Student: The target is a DUF4442 domain-containing protein from Alteromonadaceae.

Target sequence: MGVALPTLNQANWQLKAFAWRYVPLIAFHRPKILMLSDDAIALRIKLGWLTRNHLRSMYFGSLCVGADLAGGFLVYVMAQQQKLNLSFAFKAVQADFIKRPEADVVFTCQAGQQIAMALQQAISSQQRVNIPVNVSAQCPSISDDIVAKFSLTLSIKIKR

Starting binder sequence: GVTETIIILKDGDAYARIIVKQYYDENGDQYRSTADIDLYDEDENEDTLNFLKQLALLVLQFFN

The predicted pose of the binder on its target:
């Protein structure tokens, strides 16, 4: 029997801990989870003085932080539902910056099926598995247009 | 045209390779960019890879 999905408030508290563990040098981005399900997450990073470049748009690094947190936290939550202890790290990030993000940015990751398959593969093989995870970014206060796309390669292994 | 910037951050034998491509139209206005970050550690040590990732993300703050 797995662990129940956390409530939105619990998830946001856990996200703070997750950010401190995996991105402590840039954890000041203060992300907020807007939606979390069994297979998807949406989180927001505000466009503010810490994340805004001189062109009134979010920094490329900040966009990558948002994508990293969205994909990585979804993997983390899904592993906890199965009571798995993971070794967890990135191997690659590919980003396509399509439009200038001139408002708060919402990052969406819907890679739950891919993550579930990778976790099962890591369990059955007891080997390190790379998870390709896609994330998209939008500025919903402006439009539904995609402003950036990300492909993350997350490396996982089940710890004993 | 296109500009390509390559940055290598090394920590012993571990490294991050960052490739930023910035695309400009005929007026010299940038209309698209891409970033590719590859992280390498022979032992795939979680702390080493996460440290290099954070440095790479900080480097990206210098690009527009």
């Amino acid at each position: 029997m797995g662990v129940a999905l956390p409530t939105l408030n619990q998830a946001n508290w856990q996200l703070k801990a997750f950010a401190w563990r995996y991105v402590p040098l840039i954890a000041f981005h203060r992300p907020k989870i807007l939606m979390l399900s069994d297979d998807a997450i949406a989180l927001r990073i505000k466009l503010g003085w810490l994340t805004r470049n001189h062109l009134r748009s979010m920094y490329f690094g900040s966009l990558c932080v948002g994508a990293d947190l969205a994909g990585g936290f979804l993997v983390y939550v899904m592993a906890q539902q199965q009571k798995l202890n993971l070794s967890f790290a990135f191997k690659a990030v590919q980003a396509d910056f399509i439009k200038r993000p001139e408002a708060d940015v919402v990052f969406t990751c819907q890679a739950g099926q891919q993550i579930a398959m990778a976790l099962q593969q890591a369990i059955s093989s007891q080997q390190r598995v790379n998870i390709p995870v896609n994330v998209s970014a939008q500025c919903p206060s402006i439009s539904d247009d995609i402003v950036a796309k990300f492909s993350l390669t997350l490396s996982i292994k089940i710890k004993r | 045209g296109v500009t390509e910037t390559i940055i290598i951050l090394k920590d012993g034998d571990a490294y991050a390779r960052i490739i930023v491509k910035q695309y400009y139209d005929e007026n010299g206005d940038q209309y698209r960019s891409t970033a590719d970050i590859d992280l390498y550690d022979e032992d795939e040590n979680e702390d080493t890879l996460n440290f290099l990732k954070q440095l790479a993300l900080l480097v990206l703050q210098f690009f527009n």

Every structure and outcome here is a computed prediction, with no laboratory measurement behind it.

What happens when the first candidate makes the binder edits I37L and E44D?

Tutor: The modelled interaction gets much weaker. In the starting binder, I37 sits in the third strand and pairs its backbone with target V93, while loop residue E44 forms salt bridges with target K91 and R128. The candidate cannot be placed reliably on the target, so contacts cannot tell us which edit is responsible. The starting design remains the baseline.

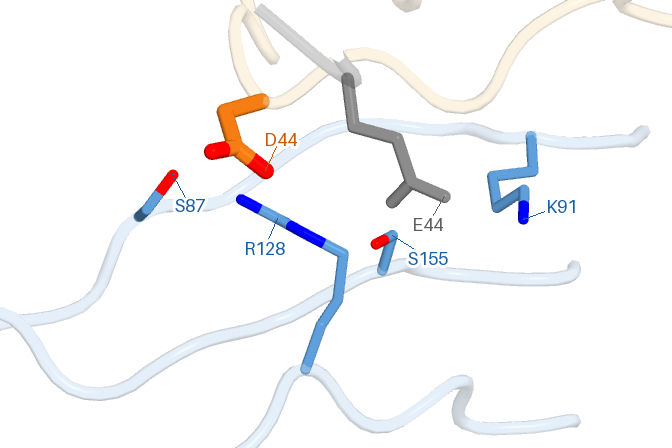
E44D is overlaid on the earlier pose, with the old side chain gray, the new one orange, and target S87, K91, R128 and S155 blue. The close-ups each come from a single predicted structure, whose polar contacts are dashed; the discussion ignores those that don't recur across predictions.

Student: What about E44D together with Q61N?

Tutor: Predicted affinity increases, and both edits enter the baseline. The shorter D44 keeps the salt bridges, though it loses a hydrogen bond to target S155. In the binder's helix, N61 still hydrogen-bonds to the backbone of target G61 and S62. These contacts don't clearly explain the gain, and neither edit can take sole credit. Since D44 is tolerated here, I37L probably caused the earlier drop.

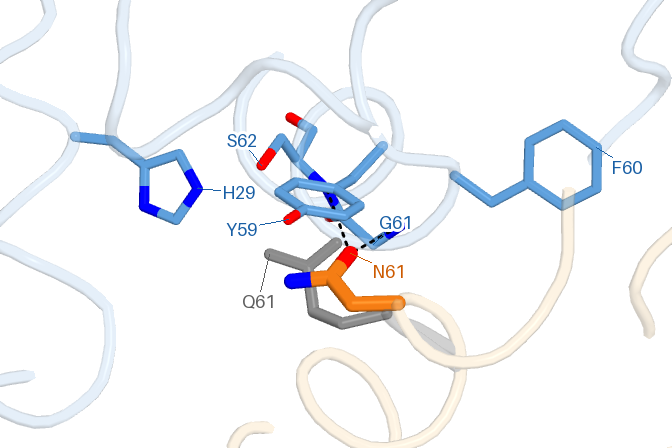
Binder edit Q61N is shown with target Y59, F60, G61 and S62.

Student: How does L49K fare, in the helix?

Tutor: It is computed to be unfavorable. Binder L49 rests against target A89, whereas lysine only grazes A89 and F90, and the salt bridge from binder D44 to target K91 disappears. A charged side chain seems a poor substitute at this small nonpolar contact.

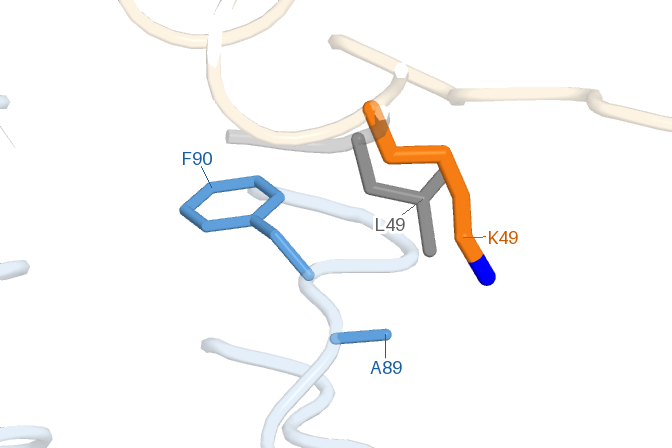
Binder edit L49K appears beside target A89 and F90.

Student: And N50W combined with F63Y?

Tutor: Predicted affinity decreases sharply. Helix position 50 makes only glancing contact with either side chain. Near the binder's end, F63 lies against target F60, but tyrosine finds no stable partner. The pose also shifts: binder Y31 replaces S33 in pairing with target F97, and S33 moves over to target A95. That slip in strand register may explain the loss, though either edit could cause it.

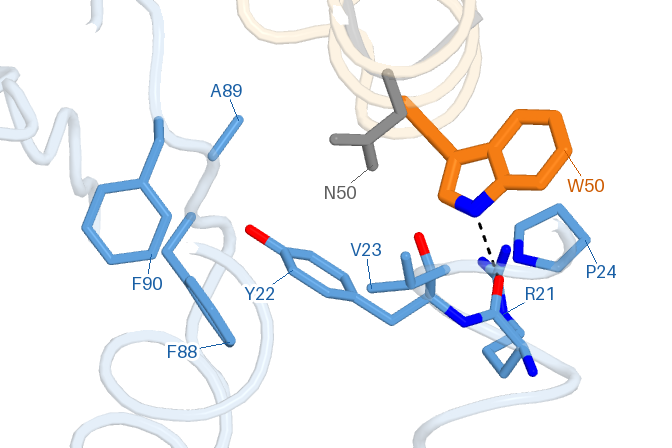
Binder edit N50W is drawn with target Y22, V23, F88 and A89.

Student: What does K53Y do?

Tutor: The modelled interaction stays about the same, so the baseline keeps K53. This helix lysine forms a salt bridge with target D68. Tyrosine hydrogen-bonds to D68 instead and touches target F90 and V93, while elsewhere binder D44 loses its salt bridge to target R128. The gains and losses may cancel.

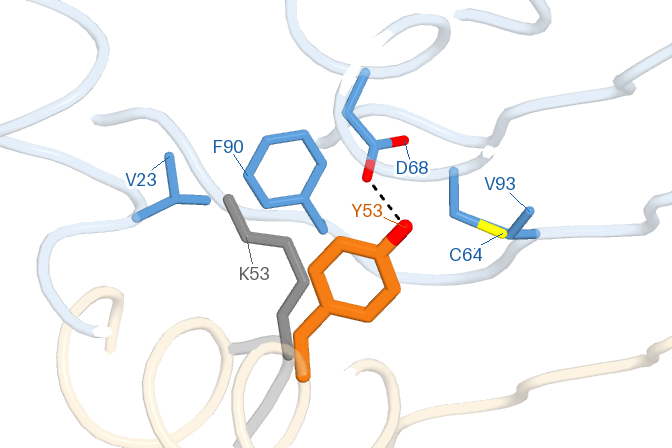
Target D68, F90 and V93 are shown around binder edit K53Y.

Student: What about L57Y, one helical turn along?

Tutor: The modelled interaction gets stronger. Binder L57 contacts target C64 and V65. Tyrosine keeps those, extends to target I26, G61, D68 and V93, and hydrogen-bonds to D68. The larger ring probably fills this mostly nonpolar site better, with a hydroxyl that suits its acidic residue. L57Y joins E44D and Q61N in the baseline.

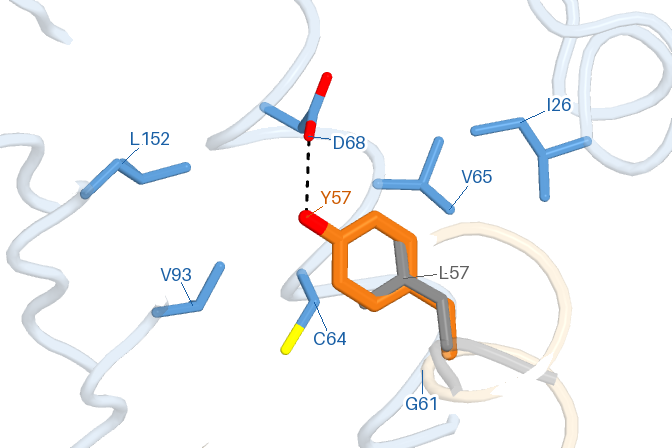
Binder edit L57Y is shown among target I26, G61, C64, V65, D68 and V93.

Student: How does D36F compare with that baseline?

Tutor: Predicted affinity is essentially unchanged, and the edit is not kept. Binder D36, on the third strand, only brushes target V93 and Q94. Phenylalanine settles against target A92 and Q94, while binder N64 loses contact with target L55. Extra surface here appears to bring little net benefit.

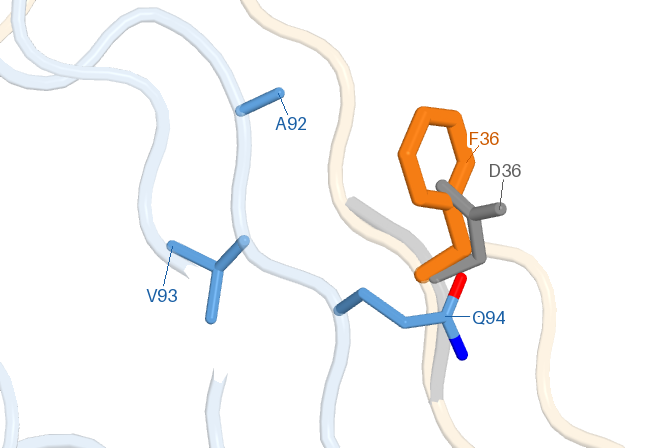
Binder edit D36F appears with target A92, V93 and Q94.

Student: What comes of pairing E46F with L60N?

Tutor: Together these helix edits are computed to be unfavorable. Binder E46 has a salt bridge to target K159 and a hydrogen bond to S87. Phenylalanine trades those for broad contact that includes target F88, A89 and I156. Meanwhile, binder L60 leans on target F60, which asparagine hardly reaches, and binder F63 loses F60 too. Uncovering that ring may outweigh the new contacts, but the lost salt bridge could also matter.

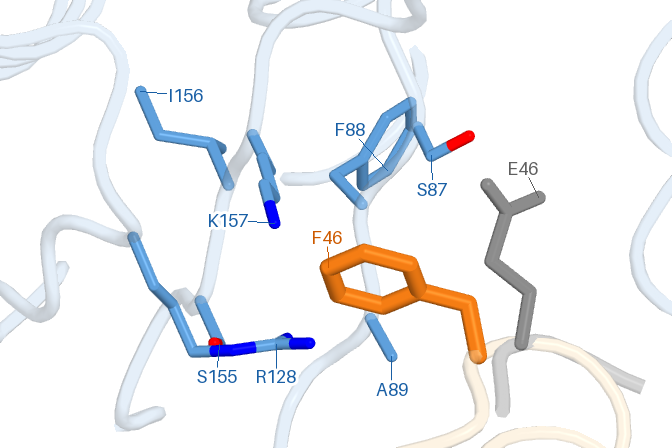
Binder edit E46F is drawn with target S87, F88, A89, R128 and I156.

Student: And Q54I, in the middle of the helix?

Tutor: It is computed to be neutral, so Q54 stays. The glutamine lies along target V23, L25 and I26 and hydrogen-bonds to the L25 backbone. Isoleucine retains V23 and I26 but cannot make that bond. Either the bond contributes little, or nonpolar contact makes up for it.

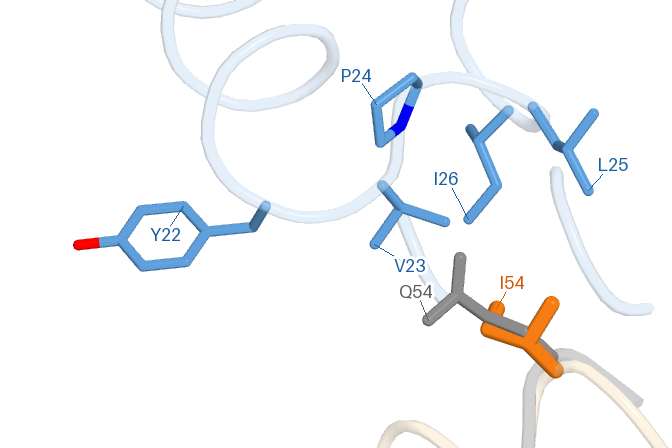
Binder edit Q54I is shown beside target V23, P24, L25 and I26.

Student: What happens with T34R?

Tutor: Predicted affinity holds level, and the baseline stands. Strand residue T34 touches target D96, and arginine adds a salt bridge to it. Binder R32 already pairs with that aspartate in the baseline, so another positive charge may be redundant.

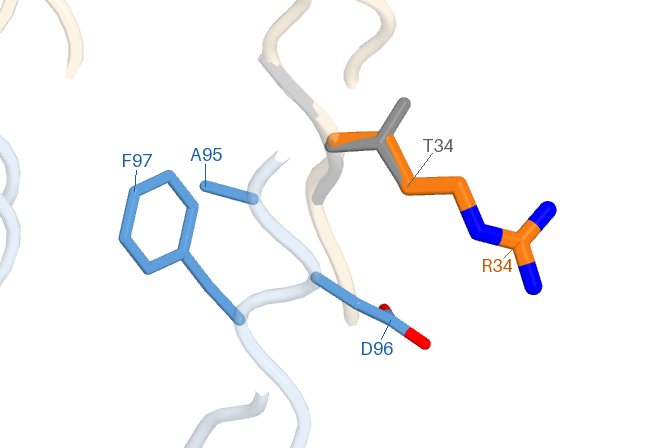
Binder edit T34R appears next to target A95, D96 and F97.

Student: How about N61D with F63N?

Tutor: The modelled interaction becomes far weaker. Binder D61 retains hydrogen bonds to the backbone of target G61 and S62, but N63 has no lasting contact to replace phenylalanine's with target F60. Binder N64 also leaves target N53 and L55 and meets F60. Losing the aromatic contact is a plausible cause, although the new charge at position 61 may carry its own cost.

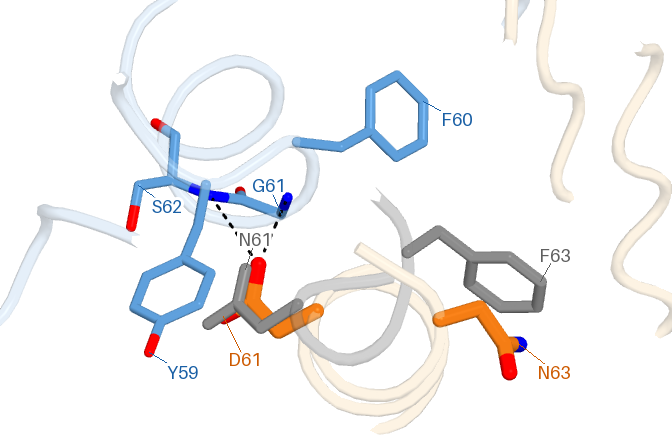
Binder edits N61D and F63N are shown with target Y59, F60, G61 and S62.

Student: What does Q54Y give?

Tutor: There is no real change in predicted affinity, so Q54 stays again. Tyrosine keeps only the contact with target I26, giving up V23 and the hydrogen bond to L25. Taken with Q54I, this suggests that position 54 accepts quite different side chains.

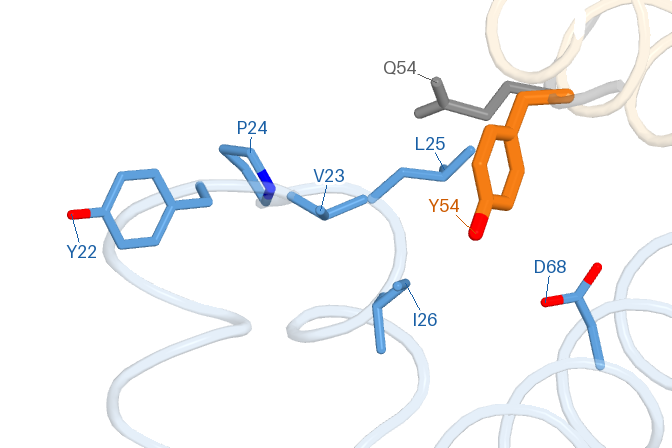
Binder edit Q54Y is drawn with target V23, P24, L25 and I26.

Student: And I37Y, on the third strand?

Tutor: It is computed to be strongly unfavorable. Binder I37 touches target V93 and pairs with its backbone. Tyrosine pairs with target K91 instead and sits against F90 and A92. Further along, binder Y31 again takes over from S33 opposite target F97. The ring may be too bulky for the original register. Since the candidate containing leucine also fared badly, isoleucine's beta-branched shape, which suits strands, may matter as well.

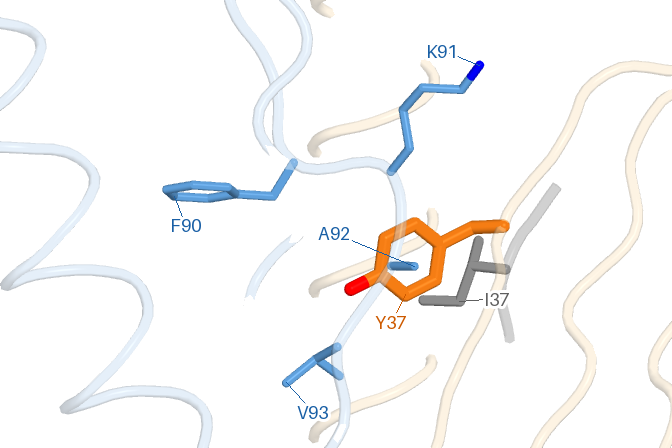
Binder edit I37Y is shown with target F90, K91, A92 and V93, the old binder overlaid on the new pose.

Student: What about L60K plus N64Q?

Tutor: Predicted affinity decreases steeply. Binder K60 still reaches target F60 and adds G61 and F97, but it brings a charge into a nonpolar patch. At the binder's tip, Q64 exchanges target N53, H54 and L55 for backbone hydrogen bonds to M58 and F60, and binder F63 loses its contact with F60. Disturbing this patch probably costs more than the new bonds return, though the edits cannot be separated.

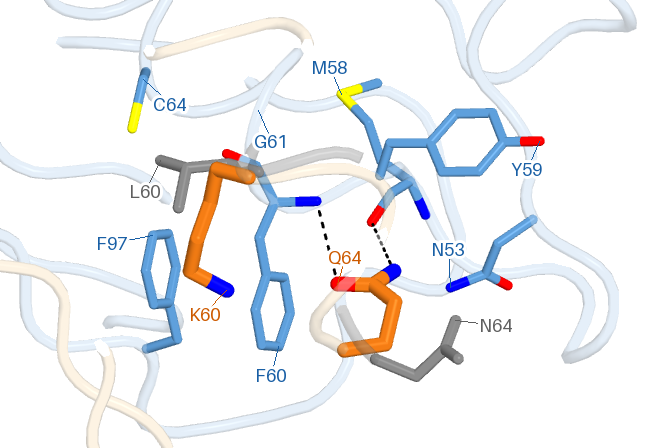
Binder edits N64Q and L60K appear with target N53, M58, Y59, F60 and F97.

Student: How do R32Y and D44N fare together?

Tutor: The modelled interaction is about as strong as before, and neither is kept. On the strand, Y32 replaces arginine's salt bridge to target D96 with a hydrogen bond and also touches target I98. In the loop, N44 gives up its salt bridges but hydrogen-bonds to target K91 and stays against R128. Neutral polar contacts seem able to stand in for these charge pairs.

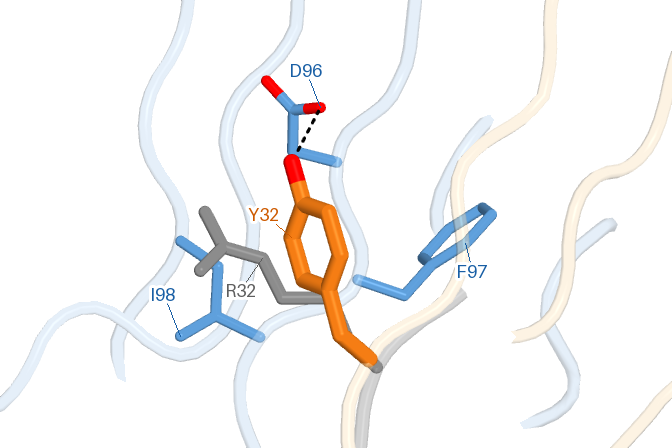
Binder edit R32Y is shown beside target D96, F97 and I98.

Student: What happens with Y57T?

Tutor: The modelled interaction gets weaker. Of tyrosine's partners, threonine reaches only target G61, losing the nonpolar contacts with I26, C64, V65 and V93 and the hydrogen bond to D68. As a lone edit, it supports the idea that this site rewards a side chain large enough to fill it.

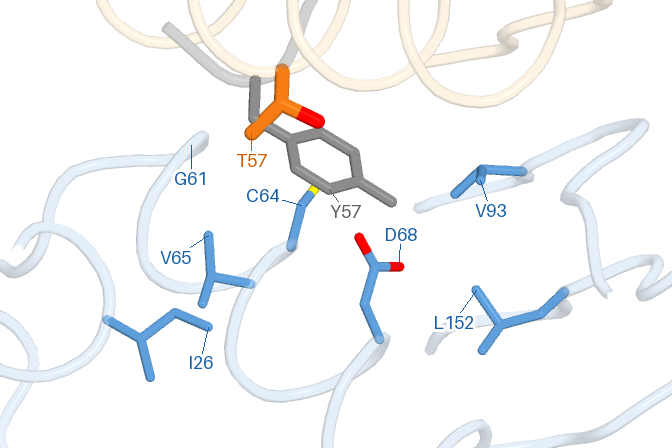
Target I26, G61, C64, V65, D68 and V93 are drawn around binder edit Y57T.

Student: And L55V?

Tutor: Its computed effect is negligible, and L55 remains. Both leucine and valine only skim target L25, so shortening this helix side chain probably removes little from the interface.

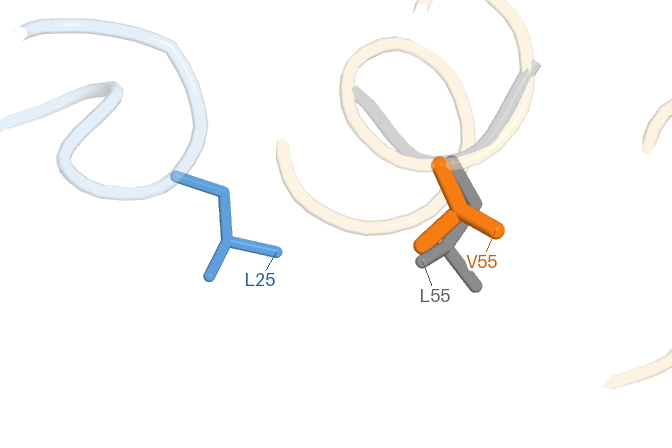
Binder edit L55V appears with target L25.

Student: What about S33G alongside Y57E?

Tutor: Predicted affinity decreases. On the strand, glycine preserves the backbone pairing with target F97 but loses serine's close contact with F60 and F97. In the helix, E57 touches only target C64 and V65 and puts a negative charge near D68, where tyrosine offered a hydrogen bond. Repulsion and poorer filling are likely contributors, though glycine's flexibility may also hurt.

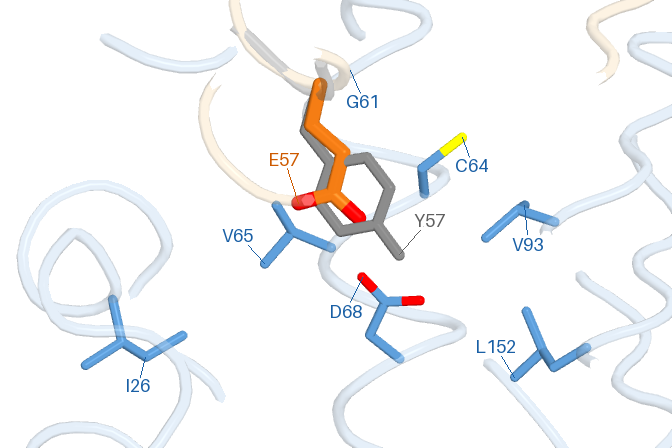
Binder edit Y57E is shown with target C64, V65, D68 and V93.

Student: How does T34K do?

Tutor: It leaves predicted affinity about where it was and is not kept. Lysine touches target D96, as threonine does, without forming a salt bridge. As with arginine, a positive charge here seems to offer no advantage.

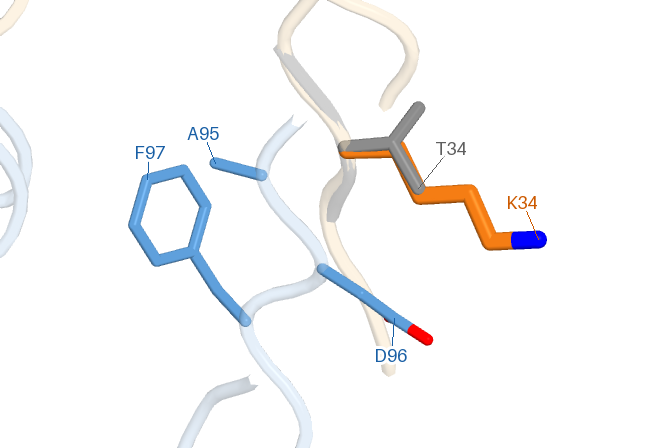
Binder edit T34K is drawn beside target A95, D96 and F97.

Student: Which design is best overall?

Tutor: It is the baseline carrying E44D, Q61N and L57Y. Its modelled interaction is far stronger than the starting design's, and its interface is predicted with confidence.

Final binder sequence: GVTETIIILKDGDAYARIIVKQYYDENGDQYRSTADIDLYDEDDNEDTLNFLKQLAYLVLNFFN

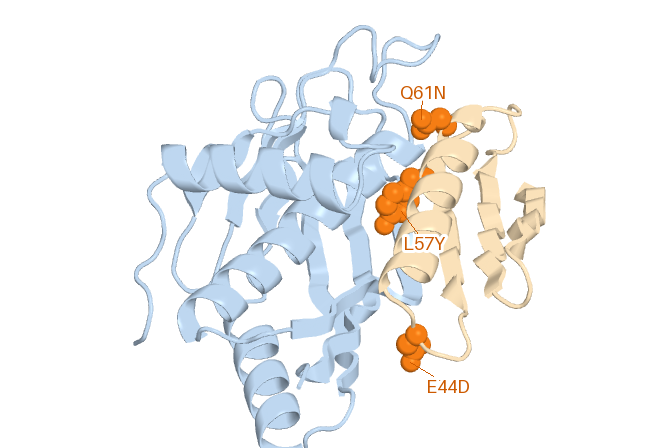
The whole final complex shows the target in pale blue and the binder in pale orange, with the side chains from E44D, Q61N and L57Y as orange spheres.

Student: So what does this target want from a binder?

Tutor: The predictions favor a strand held in register, with binder S33, A35, I37 and L39 pairing with the backbone of target F97, A95, V93 and K91. Isoleucine is the preferred side chain at 37. On the helix, the clearest gain comes from tyrosine at 57, which fills the site around target C64 and V65 and hydrogen-bonds to D68.

They also favor nonpolar side chains at binder L49, against target A89, and at L60 and F63, against target F60, although the evidence for those last two comes from paired edits. Short polar residues suit binder position 44, facing target K91 and R128, and position 61, where asparagine meets the backbone of target G61 and S62. Binder positions 32, 34, 36, 53, 54 and 55 tolerate the replacements tried, without a predicted gain.

The predictions argue against bulk that shifts the strand's register, a small or acidic residue at 57, lysine at 49, and more polar replacements at 60 and 63.